# Minibinder variants against a halobacterial IclR family regulator

The target is an IclR family transcriptional regulator from Halobacteria.

Target sequence: MLKEASNPVKSTVRTFEVLEGLKELNGARVTELATHLDLPKSNVHNYLSTLRQEEYVVKDGDEYRIGLRFFELGAYARNRMKIHNIARPEIDELAAETGELTNLLVEEHGRGSYLYRARGEQAVRVAAHVGTRVPLHSTGLGKAILAHLPEEYVEEIIAYHGLPRSTSETITEPNELYEELERTRERGYAIDNEERLRGLRCVAAPILSNEDRVLGAVSIAGPTNRLQGDLFEEELPERLLETVNVIELNVTYS

Starting binder: MREEAEEVAFEFFDFFRRNGPNPESRRALYQRQAEYQMRRFDFKDRRDFFRWFRRVKQKYHRRN

Co-folded model of the target and the binder:
């Protein structure tokens, strides 16, 4: 369930706004960050100096940047996920066999987090990386997950996060999304037809537990001009579904 | 027809549950199971088999 804090601690919220600002600016001086956040310079300096004291931010000259201590927390979070460790070899093999970009995504807080990515010989470069968080409705991975989440939770995700547009092809209406999720369940895998990024297609399939709970999703992504015909409609979905079945066996019987 | 295929799949899952084969052999055993099932039973194509197999696995585990 997605929940807001009853009594949010304002300084904690502001701390994360400062950190997000540093990420958005790819590092910043105090004045740049203060302007970006529309905050007094003295307030921003206090947050940055506190974050530096706690070793989560580093200062180089006048510029502040996100520190590597966050990576320790992130690596800890990912390494505890059984699905990451089990899926990784299969994601690698899928990339090698198809030559394309392959991904593992999990849902958390109604968002998708990329846990792993493998690049085949001809894989496209995309801006998203391991750790990137994305909306669920506009990706094949996210739609594969949404199709197998409880309907009440899907309604909550839509209400809480909305359906922001990424391209002219993005589904932005709830009823249209529900119809697409039904088609996804019937097909057995999701299709991203340039809905996240123009010129990019993907096929994606959920990883399900023995109790029909969705654990994550796997995808194959590539350029629209290559992902066409029998490759897109038959070959890639076949490879994808085989891979997910193997992952599910390994989750169940490991 | 699919009922027979289910029984074959249940025996496959029973084997895994009881013997726990190592991870290196699971892909090969799964691929041989897929090959056997598609030769013996009337699956439309490999995707039809893979979707069906997932449903049967879930059915097996609800029972066991």
């Amino acid at each position: 369930m997605l929940k807001e804090a009853s009594n949010p601690v304002k300084s904690t919220v502001r701390t994360f706004e400062v950190l997000e600002g540093l990420k958005e600016l790819n590092g910043a001086r105090v004045t740049e960050l203060a302007t970006h956040l529309d905050l007094p310079k003295s307030n921003v300096h206090n947050y940055l100096s506190t974050l530096r004291q706690e070793e989560y931010v580093v200062k180089d000259g006048d510029e502040y940047r996100i520190g590597l201590r966050f990576f320790e927390l992130g690596a800890y979070a990912r390494n505890r996920m059984k699905i990451h460790n089990i899926a990784r070899p299969e994601i690698d093999e899928l990339a090698a066999e198809t030559g394309e970009l392959t991904n593992l995504l999990v849902e958390e807080h109604g968002r998708g987090s990329y846990l792993y990515r493998a690049r085949g010989e001809q894989a496209v470069r995309v801006a998203a990386h391991v750790g990137t968080r994305v909306p669920l409705h506009s990706t094949g991975l996210g739609k594969a997950i949404l199709a197998h989440l409880p309907e009440e939770y899907v309604e909550e995700i839509i209400a809480y996060h909305g359906l922001p547009r990424s391209t002219s092809e993005t589904i932005t209406e709830p009823n249209e999304l529900y119809e697409e999720l039904e088609r996804t369940r019937e097909r057995g895998y999701a299709i991203d037809n340039e809905e996240r990024l123009r010129g990019l297609r993907c096929v994606a399939a959920p990883i399900l537990s023995n109790e029909d709970r969705v654990l994550g999703a796997v995808s194959i992504a590539g350029p629209t001009n290559r992902l066409q015909g029998d490759l897109f409609e038959e070959e890639l979905p076949e490879r994808l579904l085989e891979t997910v079945n193997v992952i599910e066996l390994n989750v169940t019987y490991s | 027809m699919r009922e027979e295929a289910e029984e074959v799949a249940f025996e496959f899952f029973d084997f895994f549950r009881r013997n726990g084969p190592n991870p290196e052999s699971r892909r090969a055993l799964y691929q041989r199971q897929a090959e056997y099932q598609m030769r013996r039973f009337d699956f439309k194509d490999r995707r039809d088999f893979f979707r069906w197999f997932r449903r049967v696995k879930q059915k097996y585990h609800r029972r066991n």

All structures and binding outcomes here are computed predictions, not measurements.

## R to N at position 54, Q to F at position 58

Relative to the starting design, these two mutations make a poorer predicted binder. In the binder's third helix, R54 forms a salt bridge with target E248 and a hydrogen bond to the backbone of target P206, while Q58 hydrogen-bonds to target D212. The variant cannot be placed reliably, so losing these polar links is only a plausible cause.

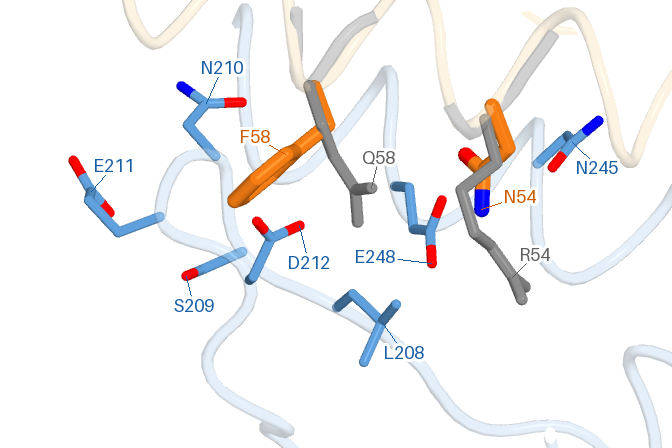
R to N at position 54 and Q to F at position 58, overlaid on the earlier pose, with old side chains gray, new ones orange and target residues, including D212 and E248, blue. Throughout, dashed lines are the polar contacts of just the one model drawn; the text goes by what most predictions agree on, which may be fewer bonds.

## Q to R at position 58

With this mutation, the binder is predicted to associate about as readily as the starting design, which is kept. Arginine could in principle pair with target D212, but the modelled complex is too uncertain to show whether it does.

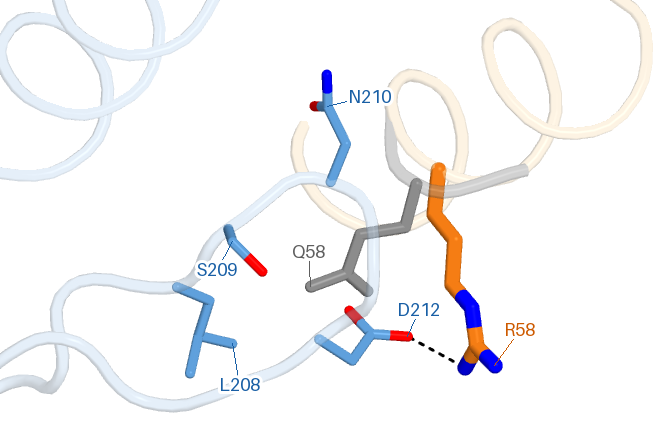
Q to R at position 58, beside target L208, S209, N210 and D212.

## Q to R at position 31, R to G at position 54

In this design, predicted recognition of the target is poorer than in the starting one. It gives up Q31, which hydrogen-bonds to target E242, and the side chain that pairs with target E248. Glycine may also loosen the helix, though no dependable structure supports an explanation.

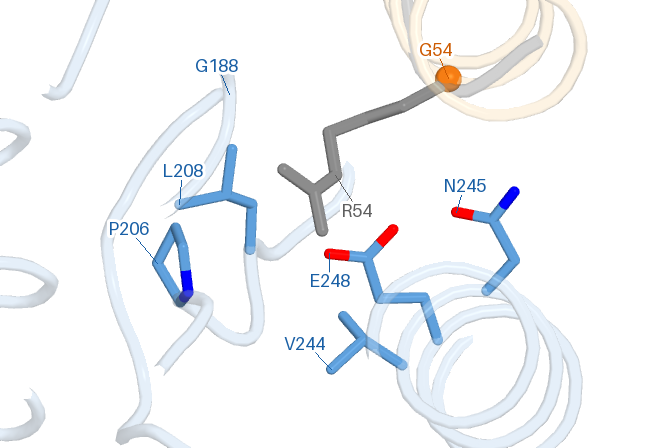
R to G at position 54, overlaid on the earlier pose near target P206 and E248.

## F to L at position 16, R to K at position 27

Together these mutations improve predicted binding, and both are carried forward. In the binder's second helix, R27 pairs with target E90 but lies near the target's positive R239. K27 forms salt bridges with both E90 and E93 of the target, which suggests a better electrostatic fit. In the first helix, L16 rests against target Y253 as F16 did. This design alone cannot divide the credit.

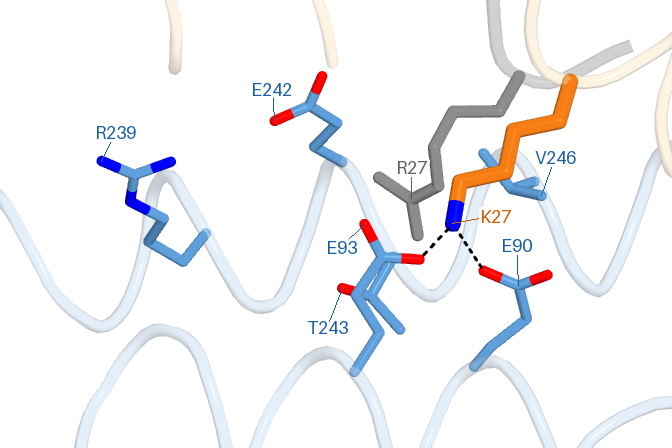
R to K at position 27, with target E90, E93, R239 and V246.

## Y to F at position 30

As far as predicted binding goes, this mutation is highly beneficial, and it is kept. In the binder's second helix, F30 retains the tyrosine's packing against target N245, V246 and L249 but loses its hydrogen bond to N245. This partly hydrophobic patch may suit a ring with no hydroxyl to bury.

Elsewhere, binder R55 gains hydrogen bonds to the backbone of target R185 and E186, while binder R47 loses its bond to target Y189 and its packing against L241.

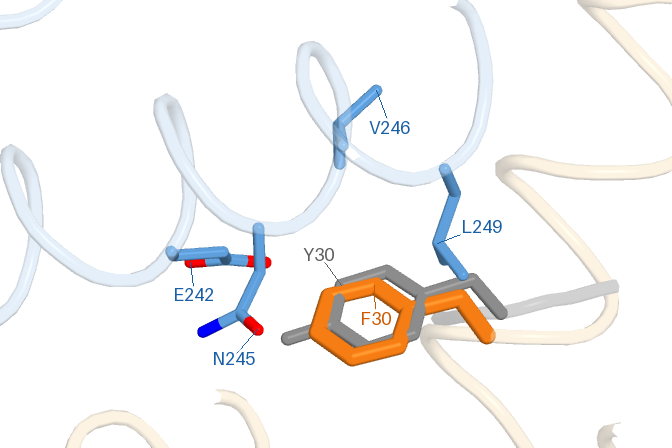
Y to F at position 30, against target E242, N245, V246 and L249.

## R to K at position 26, R to H at position 54

Compared with the best design so far, this variant ranks far lower for predicted binding. Binder K26 still touches target N250 and Y253 but lacks the arginine's hydrogen bonds. Binder H54 hydrogen-bonds to target E248, without the earlier salt bridge or the bonds to the target backbone at G188 and P206. Either mutation could be responsible.

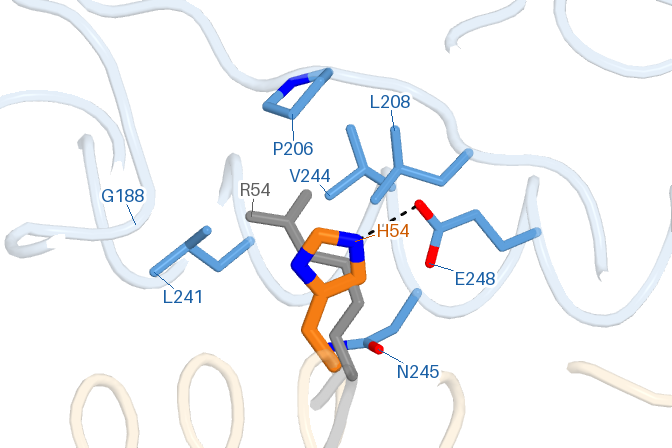
R to H at position 54, with target G188, P206, L208 and E248.

## L to A at position 16, F to V at position 50

Relative to the best design so far, this pair makes a much poorer predicted binder. F50, in the binder's third helix, lies across target E238, L241 and E242. V50 no longer reaches E238, and binder R46 loses its salt bridge to that residue. Binder A16 still meets target Y253. Both side chains shrink, so the interface is probably less well filled.

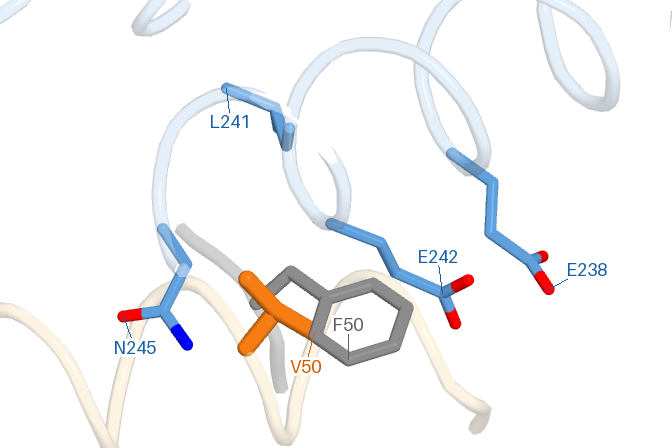
F to V at position 50, facing target E238, L241, E242 and N245.

## R to W at position 26, F to K at position 53

This variant is predicted to associate far less readily than the best design so far. Bulky tryptophan replaces an arginine that hydrogen-bonds to target N250, S254 and the Y253 backbone. Binder F53 only grazes target N245, so a charge there might instead disturb the binder's own packing. Without a trustworthy complex, both ideas remain tentative.

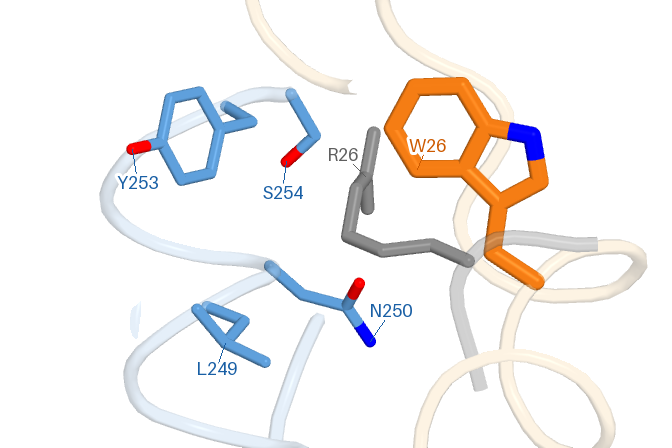
R to W at position 26, near target L249, N250, Y253 and S254.

## R to V at position 26

With this mutation, predicted recognition improves over the best design so far, and valine is carried forward. Binder V26 sits against target L249 and N250 with none of the arginine's hydrogen bonds, so those appear dispensable. Binder F13 gains contact with target Y253, and binder P23 with target S254. A compact nonpolar side chain may let the end of the target chain settle closer.

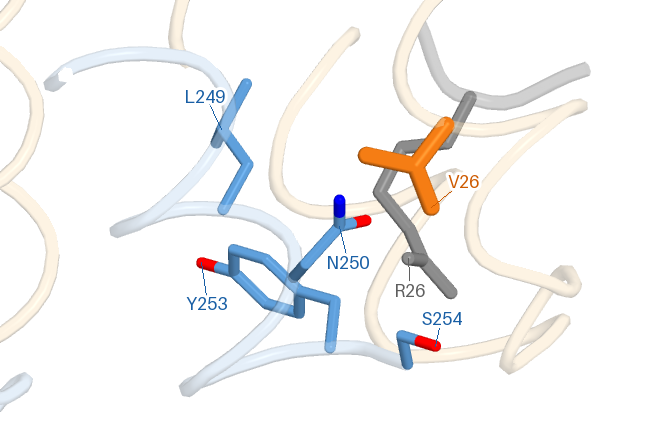
R to V at position 26, near target L249, N250, Y253 and S254.

## K to A at position 27, F to V at position 53

These mutations weaken predicted binding. Binder A27 loses the salt bridges to target E90 and E93 and only brushes V246. Binder position 53 has little contact with the target before or after, which makes the missing charge the likelier cause, although it is not tested alone.

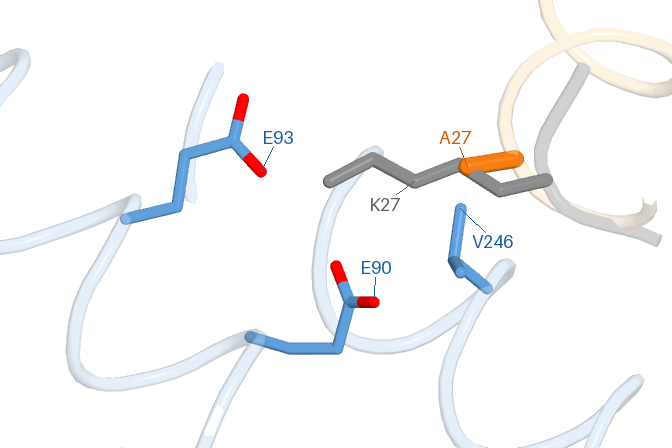
K to A at position 27, with target E90, E93 and V246.

## P to N at position 21, R to F at position 54

For predicted binding, this pair is strongly detrimental. Position 21, in a binder loop, stays at the fringe of the interface. Binder F54 lies against target H148, L208 and E248, but cannot form the salt bridge to E248 or donate hydrogen bonds from its ring to G188 and P206. Nonpolar contact seems a poor substitute here.

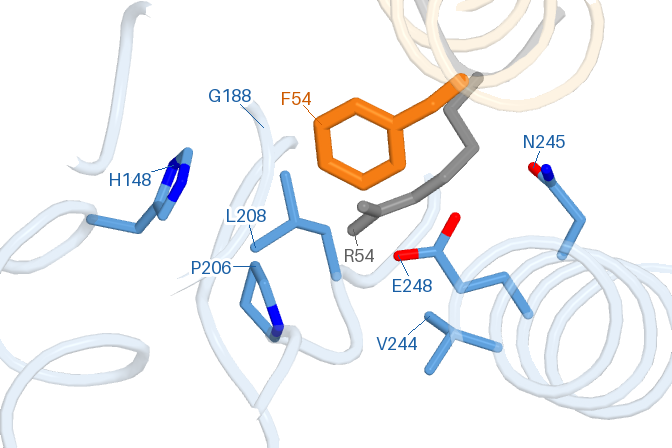
R to F at position 54, among target H148, P206, L208 and E248.

## L to F at position 16

Set against the best design so far, this return to phenylalanine ranks lower for predicted binding. Either residue touches target Y253, but with the larger ring, binder R17, K27 and K57 lose packing against target Y253, E90 and L249, respectively. Leucine is therefore favored in its own right here, perhaps because it leaves room for other contacts.

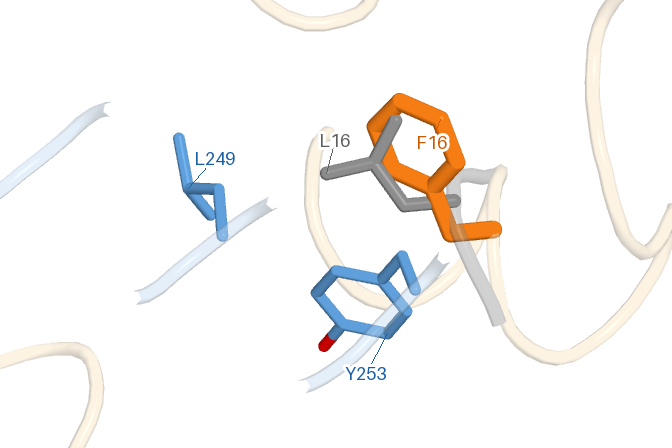
L to F at position 16, beside target L249 and Y253.

## P to L at position 21, R to K at position 54

Relative to the best design so far, these mutations make a better predicted binder, and both are kept. Binder K54 loses the hydrogen bond to target G188 but preserves the one to the P206 backbone and the salt bridge to E248. Binder L21, like the proline, only skims target Y253 and S254.

Binder Q58 gains a hydrogen bond to target D212, and binder K57 one to target N245, though the latter also appears in the H54 and F54 designs. Neither mutation can be credited alone.

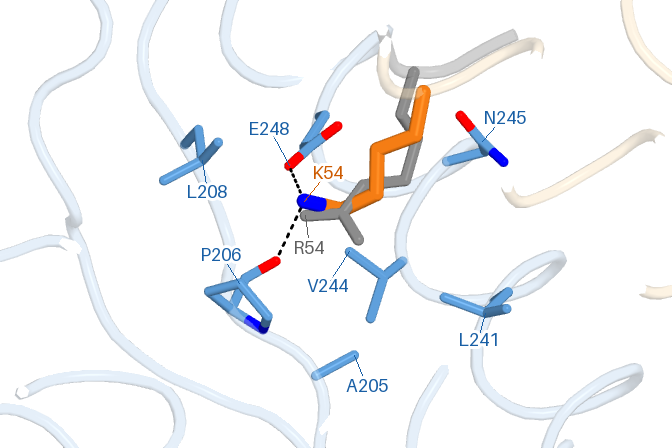
R to K at position 54, with target P206, V244, N245 and E248.

## K to A at position 27, K to G at position 54

This design is expected to associate far less readily than the best design so far. It removes the lysines that pair with target E90 and E93 at one site and E248 at another. Losing both charged anchors would explain the drop, but the variant's placement is unresolved.

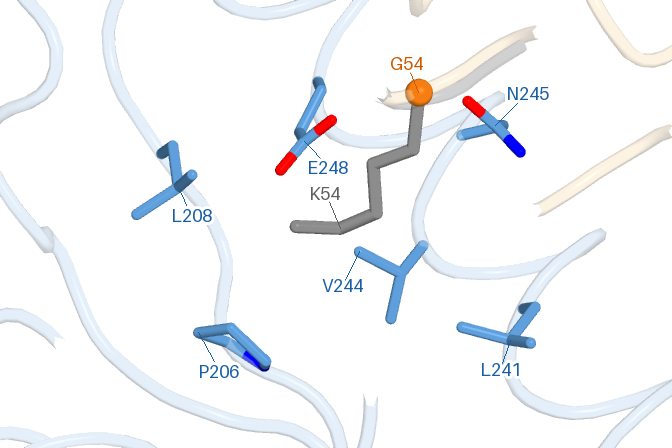
K to G at position 54, overlaid on the earlier pose near target P206 and E248.

## R to H at position 47, R to Y at position 51

With these third-helix mutations, predicted recognition is poorer than in the best design so far. Binder R47 hydrogen-bonds to the backbone of target E233 and lies along E234, P237 and E238, whereas H47 contacts target Y189 and L241. Binder Y51 bonds to the target backbone at R185 instead of R187, and binder R55 loses its bonds to that backbone. Less positive charge beside an acidic stretch may contribute.

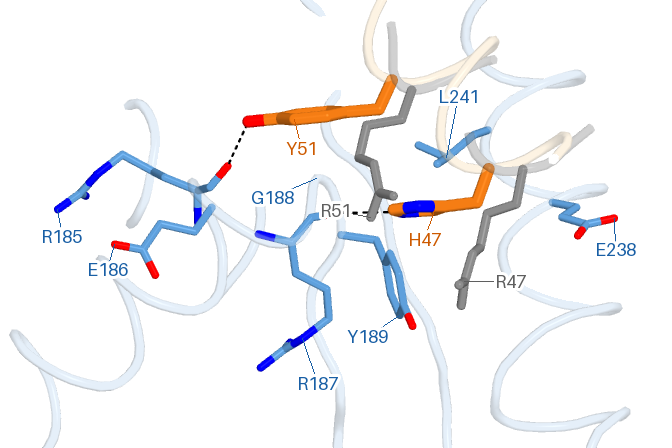
R to H at position 47 and R to Y at position 51, with target R185, R187, Y189 and L241.

## R to L at position 17, V to H at position 26

These mutations greatly weaken predicted binding. Beforehand, binder R17 rests on target Y253, and binder V26 on target L249 and N250. Histidine may fit poorly where valine sits, but the complex is too uncertain to assign blame.

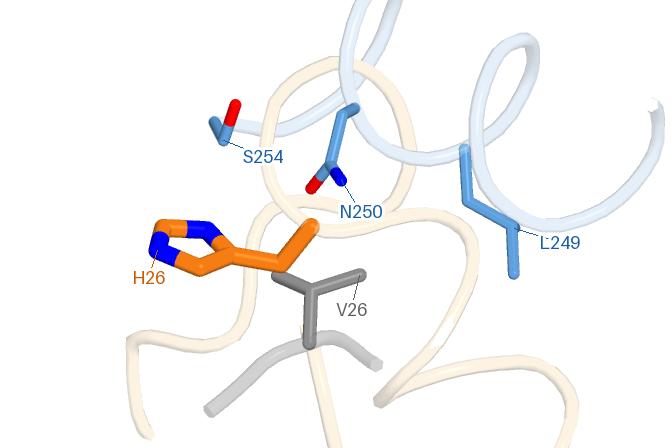
V to H at position 26, overlaid on the earlier pose near target L249, N250 and S254.

## R to F at position 17, F to S at position 50

In terms of predicted binding, this pair is severely detrimental. Small, polar serine replaces the ring covering target E238, L241 and E242, while phenylalanine replaces the arginine against target Y253. No reliable arrangement emerges, although the result echoes the earlier design that shrinks binder F50.

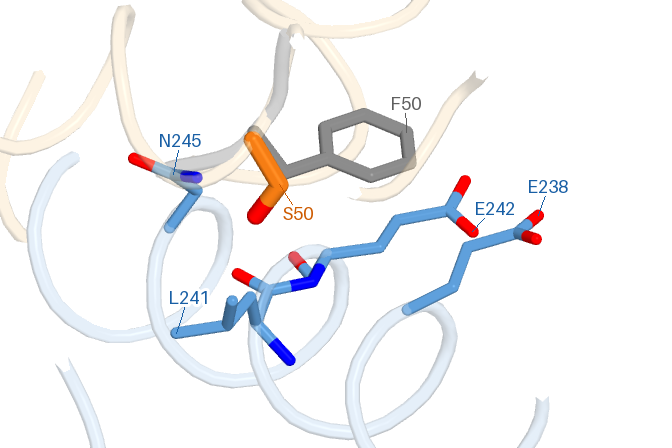
F to S at position 50, overlaid on the earlier pose near target E238, L241 and E242.

## The best design and what the predictions favor

The best design carries F to L at position 16, P to L at 21, R to V at 26, R to K at 27, Y to F at 30 and R to K at 54. It is predicted to bind far better than the start, with a confidently modelled interface.

Final binder: MREEAEEVAFEFFDFLRRNGLNPESVKALFQRQAEYQMRRFDFKDRRDFFRWFKRVKQKYHRRN

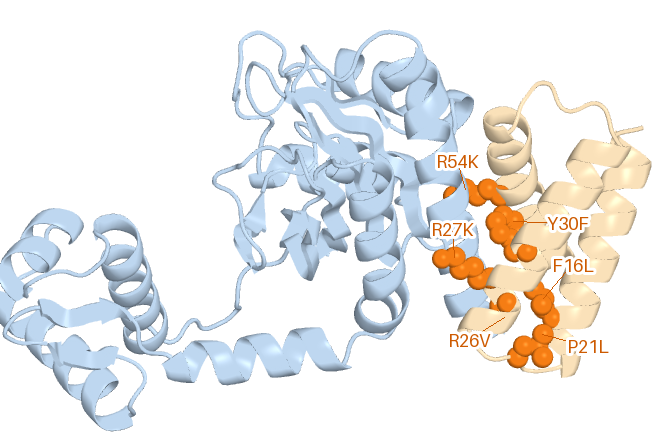
The final complex, with the target pale blue, the binder pale orange and side chains that differ from the start as orange spheres.

Along the target surface from V246 to Y253, the predictions favor nonpolar binder residues of suitable size. Single mutations support phenylalanine over tyrosine at position 30 most strongly, then valine over arginine at 26 and leucine over phenylalanine at 16. Paired mutations suggest keeping a large ring at binder position 50, over target L241.

Around this patch, they favor long, positive side chains on the binder: K27 for target E90 and E93, lysine or arginine at 54 for target E248 and the P206 backbone, and arginines at 47 and 51 for other target backbone groups.

The changes to avoid, all inferred from paired mutations, are removing those charges, shrinking F50 and placing an aromatic ring at binder position 26. Hydrogen bonds alone are a poor guide, since predicted binding improves when positions 26 and 30 give theirs up.